Fitting a nanobody to a bacterial AMP-dependent synthetase/ligase domain

The target was a bacterial protein containing an AMP-dependent synthetase/ligase domain, and the sequence used may represent only one domain of it. The site was one face of a helix, together with the loop and strand preceding it.

Target sequence: MYPGEIAKSTPDKPAIIMSDTGESMSFLELHEYAERMANLFQAAGLKPGDHVALCLENRMEFLPICWGAHYAGLYYTAISSRLTAPEMAYIINDCGAGAFITSTYKAQEAIELEDDIPHVFAT

Starting nanobody: EVQLVESGGGLVQPGGSLRLSCTASGMIDNIKFMGWYRQAPGNQRELAATILGNGDTIYADSVKGRFTISRDKNTVYLQMNSLKPEDTAVYYCHLFYEDRGGYYPDYWGQGTQVTVSS

In silico complex, binder last:
């Protein structure tokens, strides 16, 4: 079941509720966020079957970014923010990620070790 | 489902040695890295050593020259020599692997206590 299908029938229904802050996102908001991310990936030149890497703490935008990748036909790899920069760089290079989405300072260091990653998005 | 089975912790005097092992149970086709993180009381969990899928190794500066990591298929070993009181921590086995088209779950063991004390 895709968020877009639920957004048509129950757009205001909560899809994500953050346990620590109580902050929420409806199915419509999730779907629209996912569409924007899919468009960003496509504008960056990513094609179905390509790969993205994510290094996001426990953040609300994690799920919509994953659905954005799914909408664009991309594979994604979730990378723990507890990993060291060399470990992150290894995963990014090994999976052949064409885009790297992160919100952590360590992940920026990992980008400096990667030879061929065309797009980095910071949240 | 993947489970990590750790062994080899214990109490040892300064200058002593311990060998940790961790075996990943289940069907694992493509290990990207296996290794050990450690957490001392009051501190955040930190890398001790890891071995990558290509065989390269990463060590924390504090353990270089004293710890040696190796892997045989689904089992990772940490040889800890010249142990110091500062090495006292819970050591957690850490696994990252590829599962069917790009899912990379992050798995942790239950932890094994290493205590270096006279």

All structures and binding effects were computed rather than measured. Residues are numbered sequentially along each chain, without an antibody numbering scheme.

At the start, the binder's CDR1 laid Phe33 against target Leu83, Glu87 and Ile91, while its Lys32 formed a salt bridge with target Asp94. In CDR2, Leu52, Gly53 and Asn54 gathered around target Tyr90, Thr50 met target Glu87, and Ile58 covered target Pro86. Phe96 of CDR3 rested on target Ile91, and framework Tyr37 hydrogen-bonded to target Glu87.

The first design carried Tyr104→Val in CDR3, which was predicted to help binding. Neither side chain held a lasting contact with the target, so the gain had no direct explanation. Elsewhere, binder Phe33 exchanged target Leu83 for Tyr90, and binder Tyr37 and Arg45 settled against target Leu83 and Arg82, respectively. This became the working design.

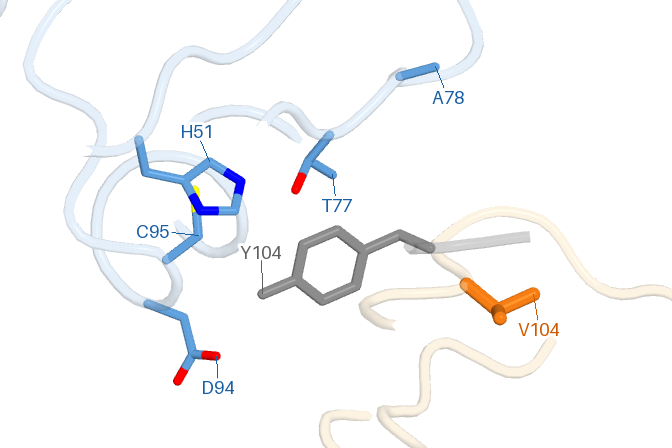
Tyr104→Val, with the old side chain in gray, the new one in orange, and target His51, Thr77, Ala78, Asp94 and Cys95 in blue. Dashes in these pictures mark polar contacts in a single prediction; the description keeps to bonds found in a majority of the models.

The next design combined Leu52→Phe, Gly53→Ser, Phe96→Val and Val104→Tyr, and its affinity was estimated to be higher than the working design's. Binder Phe52 reached target Glu87 as well as Tyr90, and Ser53 hydrogen-bonded to that tyrosine, which glycine had only grazed. Binder Phe96 had lain against target Tyr90 and Ile91, whereas valine merely brushed Ile91. The restored Tyr104 now nestled among target Thr77, Ile91, Asp94 and Cys95, hydrogen-bonding to Asp94 and the Cys95 backbone. The smaller residue at 96 may have made room for it, although this was not tested separately. All four substitutions were carried forward.

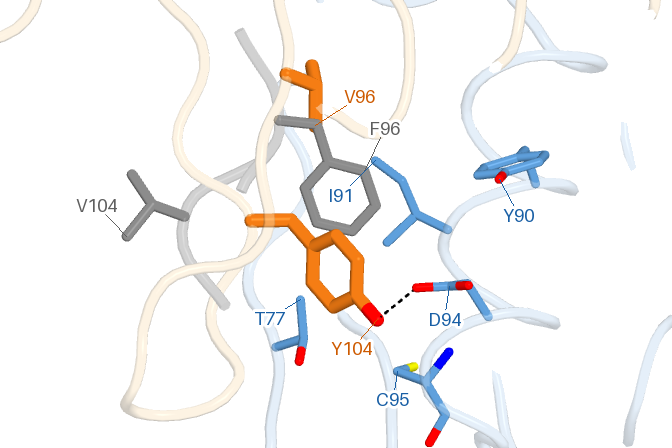
Val104→Tyr and Phe96→Val beside target Thr77, Tyr90, Ile91, Asp94 and Cys95.

For Tyr104→Asn, predicted binding was down. Asparagine kept none of the tyrosine's contacts, and binder Gly102 lost a backbone hydrogen bond to target Thr77. Neighboring Tyr103 moved onto target Thr77, Ile91 and Asp94 without making up the loss. In this setting, position 104 appeared to need the reach and broad surface of a ring, and the working design kept its tyrosine.

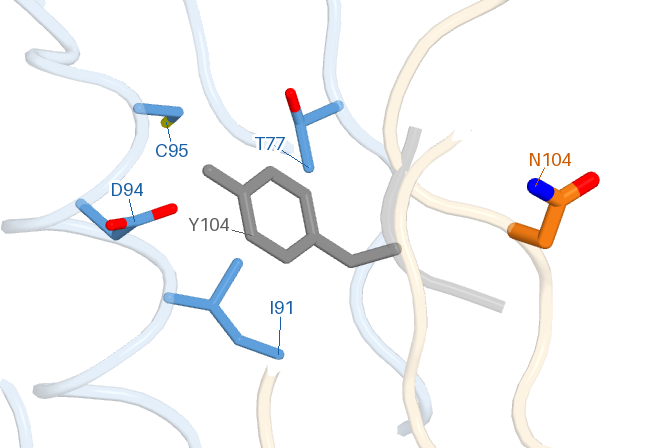
Tyr104→Asn with target Thr77, Ile91, Asp94 and Cys95.

Together, Thr50→Ser, Glu98→Tyr, Gly102→Gln and Tyr104→Leu seemed to hurt modelled binding severely. Binder Ser50 preserved threonine's hydrogen bond to target Glu87 but not its packing, and none of the new CDR3 residues engaged the target steadily. Binder Tyr103 again stood in for Tyr104. Loss of the seated tyrosine probably contributed, but its share could not be separated, and the set was dropped.

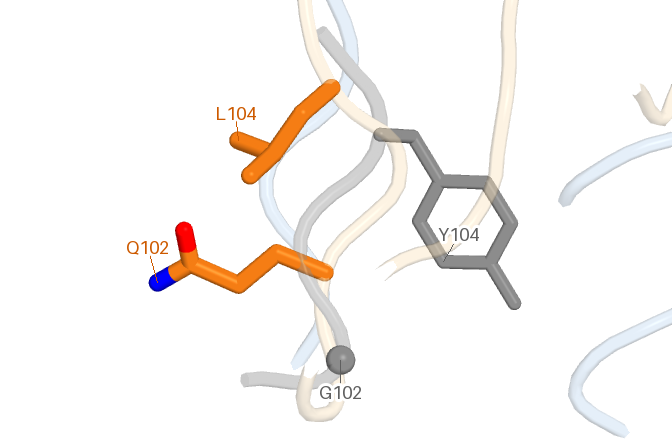
Tyr104→Leu and Gly102→Gln, with the old binder overlaid on the new pose and no target residue near enough to draw.

With Phe33→Tyr, Phe52→Tyr, Ser53→His and Gly102→Arg, estimated affinity was far below that of the working design. The variant could not be placed reliably on the target, so its contacts were unknown. The original residues at 33, 52 and 53 had all met target Tyr90, and added hydroxyls and bulk may have disturbed that fit. Arginine may also have restricted a backbone that glycine left flexible. None was retained.

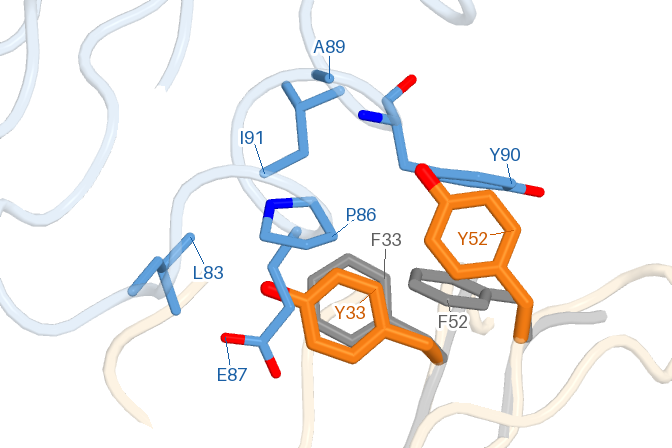
Phe33→Tyr and Phe52→Tyr overlaid on the earlier design's pose, with target residues including Glu87, Tyr90 and Ile91.

The prediction for Tyr103→Trp was that binding stayed flat. The larger ring lay against Tyr76 and Ala78 of the target strand, where tyrosine had only skimmed Tyr76. Extra contact brought no evident benefit, and the working design was unchanged.

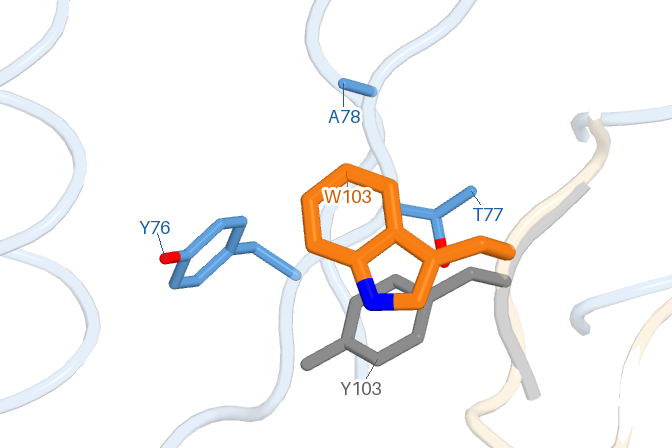
Tyr103→Trp beside target Tyr76, Thr77 and Ala78.

Glu98→Asn seemed not to matter for computed binding. It removed a negative charge near target Asp94, but asparagine found no steady partner, and binder Trp108 lost contact with target Arg82. The repulsion may have been weak, as it often is between charges exposed to water. Glu98 stayed.

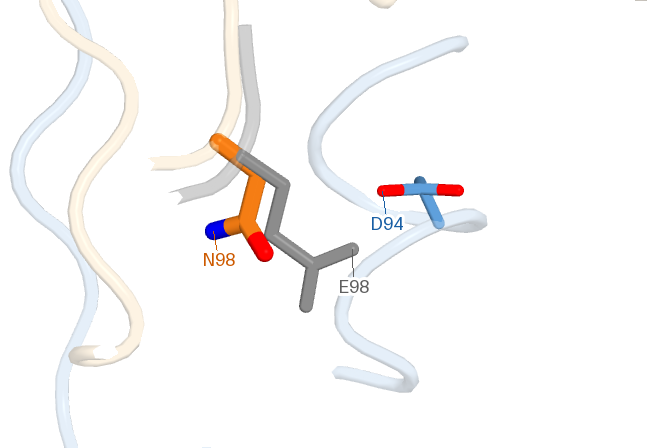
Glu98→Asn with target Asp94.

The Asn54→Asp design had an estimated affinity close to that of the working design. Binder Asn54 had by now lost its initial hold on target Tyr90, and aspartate made no lasting contact either. That probably explained why a new charge was tolerated. The substitution was not adopted.

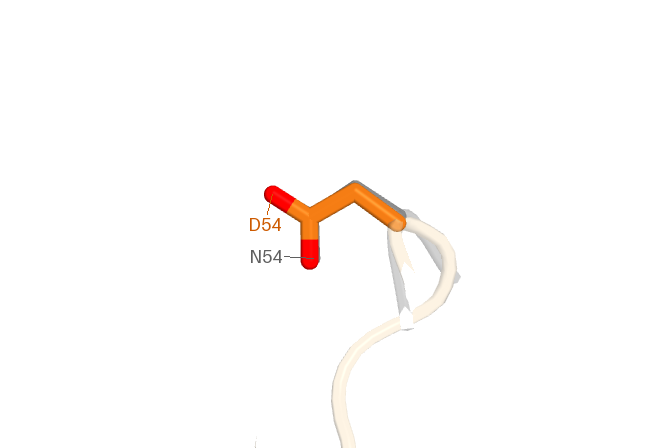
Asn54→Asp, with no target residue close enough to be shown.

For Ser53→Asn, predicted binding was level. Serine's hydrogen bond to target Tyr90 gave way to a glancing contact, suggesting that this bond was worth little by itself. The working design retained serine.

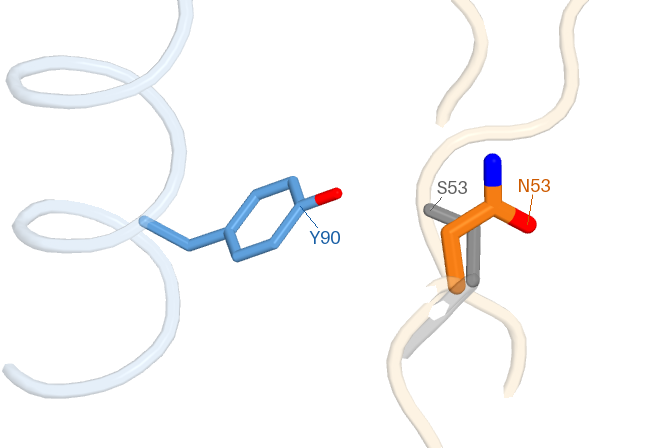
Ser53→Asn next to target Tyr90.

Pairing Phe52→Ala with Tyr104→Leu was predicted to hurt binding greatly. Alanine still touched target Tyr90 but no longer reached Glu87. Leucine lay against target Thr77, Ile79 and Ile91 and made a backbone hydrogen bond with Ala78, giving up Asp94 and Cys95. Binder Lys32 also lost its packing on the helix, and Thr50 its hydrogen bond to target Glu87. New contacts along the strand apparently could not replace those on the helix, and the pair was discarded.

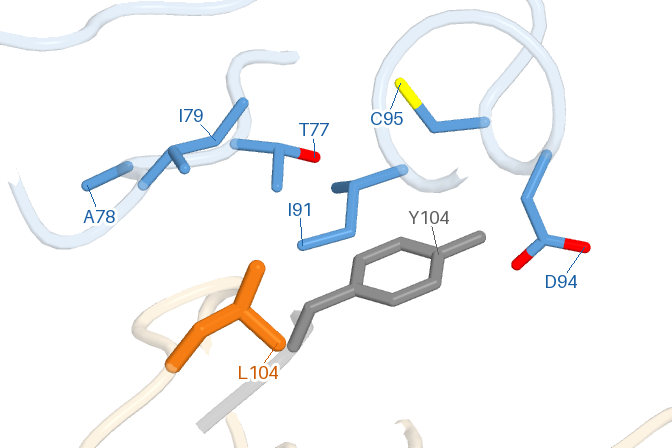
Tyr104→Leu among target Thr77, Ala78, Ile79, Ile91, Asp94 and Cys95.

Phe52→Leu and Ser53→Gly restored the starting CDR2, and affinity was estimated to be lower than the working design's. Leucine touched target Tyr90 but not Glu87, glycine bonded to Tyr90 through its backbone, and binder Thr50 lost its hydrogen bond to target Glu87. The Phe52 and Ser53 pair therefore mattered and was kept. Since asparagine had been tolerated at 53, the ring at 52 was the likelier contributor, though glycine's flexibility could also have carried a cost.

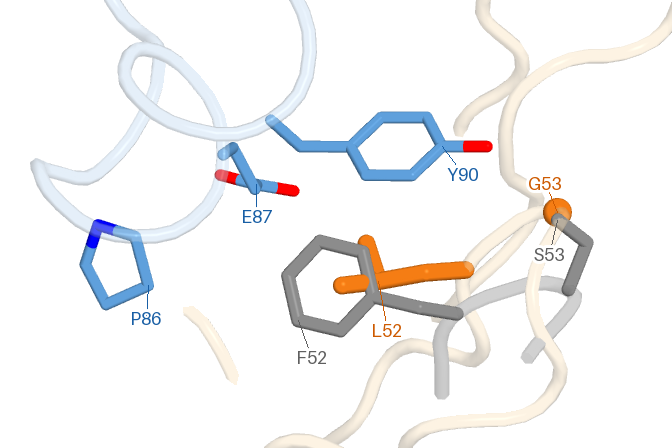
Phe52→Leu and Ser53→Gly with target Pro86, Glu87 and Tyr90.

For the design bearing Phe33→Trp, Gly102→Arg, Tyr103→Ile and Tyr104→Gly, predicted binding was sharply down. No dependable arrangement of the complex emerged, so new contacts could not explain the result. Enlarging the ring that lay across target Glu87, Tyr90 and Ile91 while removing the binder's Tyr104 side chain plausibly upset both parts of its hold on the helix. The working design stood.

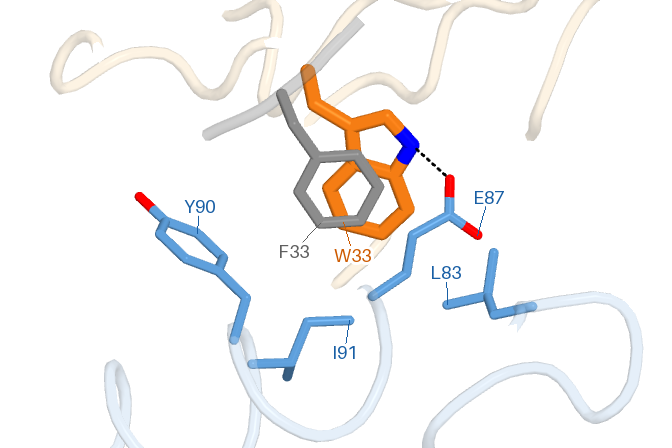
Phe33→Trp with target Leu83, Glu87, Tyr90 and Ile91.

His94→Met and Tyr103→Met, both in the binder's CDR3, together seemed to help modelled binding. Histidine had only grazed target Leu83 and Glu87, whereas Met94 packed against Leu83. Binder Met103 likewise turned a marginal touch on target Tyr76 into steady packing. Methionine is nonpolar and flexible, which may have let it conform to both surfaces. Tryptophan at 103 had reached Tyr76 without benefit, hinting at a role for position 94, but neither methionine was tested alone. Both entered the working design.

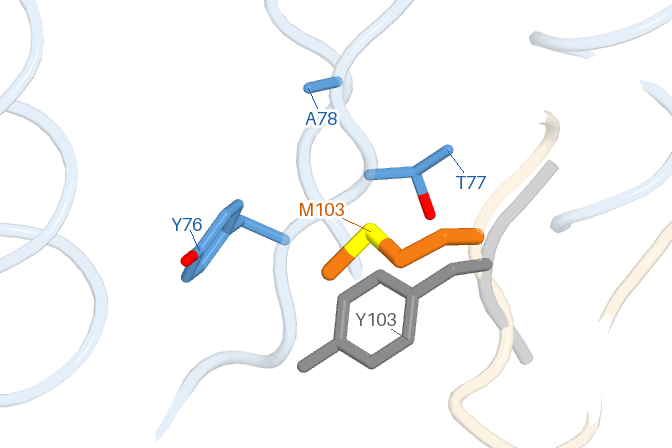
Tyr103→Met alongside target Tyr76, Thr77 and Ala78.

A design with Phe33→Asp, Ser53→Leu, Ile58→Gln and Gly102→Ser had a much lower estimated affinity than the working design. Its position on the target was too uncertain for contacts to be assigned. Aspartate would have replaced a nonpolar ring with a negative charge near target Glu87, and glutamine would have put a polar group against Pro86. Either might have been costly, and the whole set was left behind.

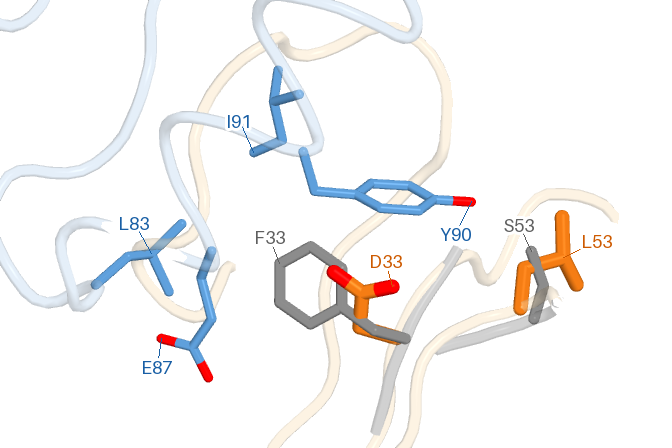
Phe33→Asp and Ser53→Leu superimposed on the earlier design's pose, with target Leu83, Glu87, Tyr90 and Ile91.

With Ile58→Val, computed binding was flat. Both branched side chains covered target Pro86, so isoleucine's extra carbon appeared dispensable. With no clear gain from the change, Ile58 remained.

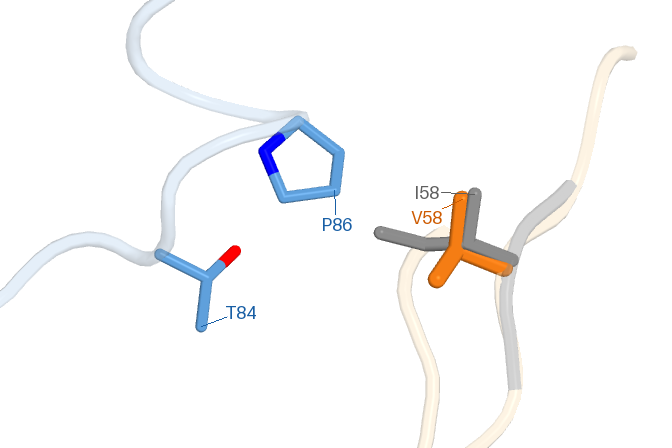
Ile58→Val near target Thr84 and Pro86.

The combination of Lys32→His, Thr50→Asp, Gly102→Ser and Met103→Leu was predicted to do serious harm to binding. Histidine stayed against target Tyr90 and Asp94 but lacked lysine's salt bridge. Binder Asp50 replaced a hydrogen bond to target Glu87 with a close approach of like charges. Ser102 kept the backbone bond to target Thr77, while Leu103 lost hold of target Tyr76 and binder Tyr104 no longer packed on target Asp94. Pressing carboxylates together was a plausible cause, though not an isolated one. The design was set aside.

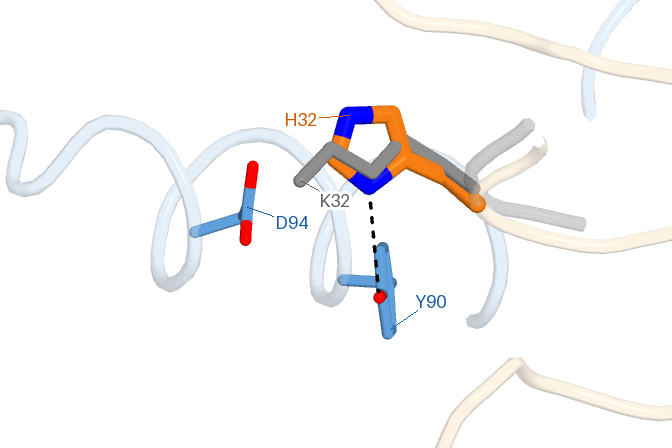
Lys32→His beside target Tyr90 and Asp94.

With Lys32→Met and Glu98→His, affinity was estimated to be near that of the working design. Methionine preserved the packing on target Tyr90 and Asp94 without a salt bridge, and histidine removed the like charge near Asp94 while scarcely touching it. Either packing mattered more than charge at binder position 32, or the lost attraction and relieved repulsion offset each other. Neither substitution was taken up.

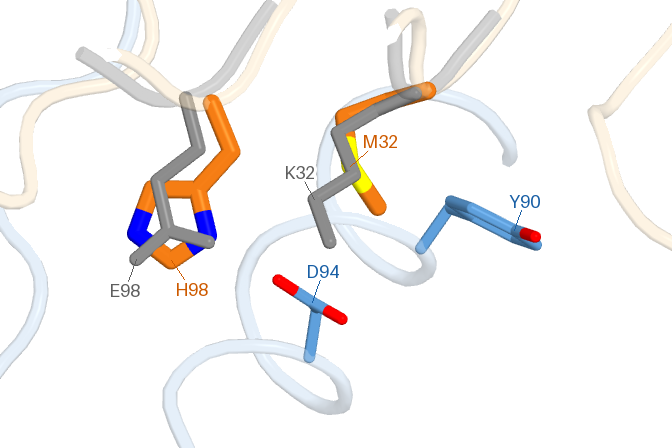
Lys32→Met and Glu98→His with target Tyr90 and Asp94.

For Phe33→Val with Tyr104→Glu, predicted binding fell steeply. Valine kept contact with target Glu87 and Ile91 but fell short of Tyr90. Glutamate held none of the tyrosine's contacts, perhaps because it lacked the ring and would have faced the acidic target Asp94. Binder Gly102 and Met103 also lost their contacts with the target strand. The pair was not kept.

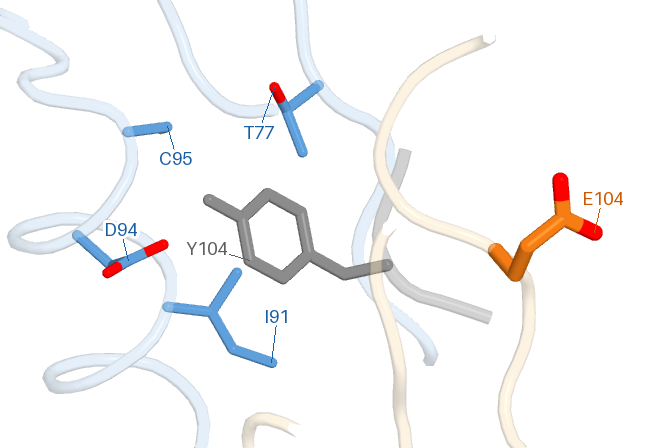
Tyr104→Glu with target Thr77, Ile91, Asp94 and Cys95.

The best design overall was the one that introduced the methionine pair. It differed from the start by Leu52→Phe, Gly53→Ser, His94→Met, Phe96→Val and Tyr103→Met. Its predicted binding was far better than the starting nanobody's, and its interface was modelled with moderate confidence.

Final nanobody: EVQLVESGGGLVQPGGSLRLSCTASGMIDNIKFMGWYRQAPGNQRELAATIFSNGDTIYADSVKGRFTISRDKNTVYLQMNSLKPEDTAVYYCMLVYEDRGGMYPDYWGQGTQVTVSS

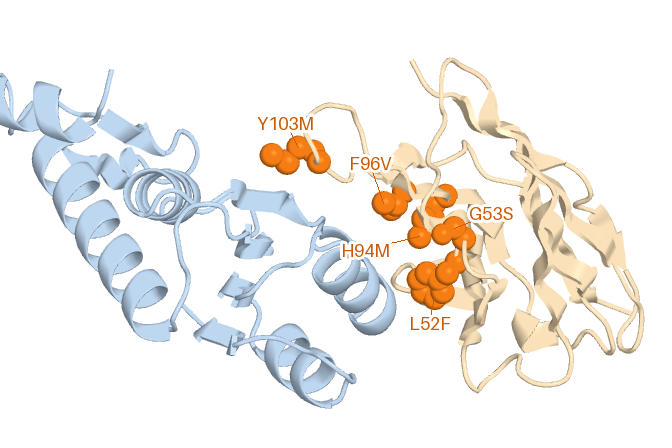
The whole final complex, with the target in pale blue, the binder in pale orange, and side chains that differ from the start as orange spheres.

Taken together, the predictions favored aromatic side chains along the target helix. Binder Phe33 spanned target Glu87, Tyr90 and Ile91, although it was never changed alone, and binder Phe52 covered target Glu87 and Tyr90 with a small polar neighbor at 53. Binder Tyr104 packed among target Thr77, Ile91, Asp94 and Cys95 and hydrogen-bonded to Asp94, a fit that appeared only after the set of changes that included the smaller Val96. Around these rings, the favored binder placed nonpolar Met94 and Val96 on target Leu83, Met103 on target Tyr76, and isoleucine or valine at 58 on target Pro86. Its Tyr37 and Thr50 offered hydrogen bonds to target Glu87, and its Asp106 paired with target Arg82.

The predictions disfavored replacing the seated Tyr104, and they went against combinations that altered Phe33, shrank Phe52 or brought an acid close to target Glu87. They were largely indifferent to a new charge at binder position 54, a larger ring at 103, or removal of the charge at 98, alone or with that at 32. On this surface, a close fit along the helix appeared to count for more than adjustments around its edge.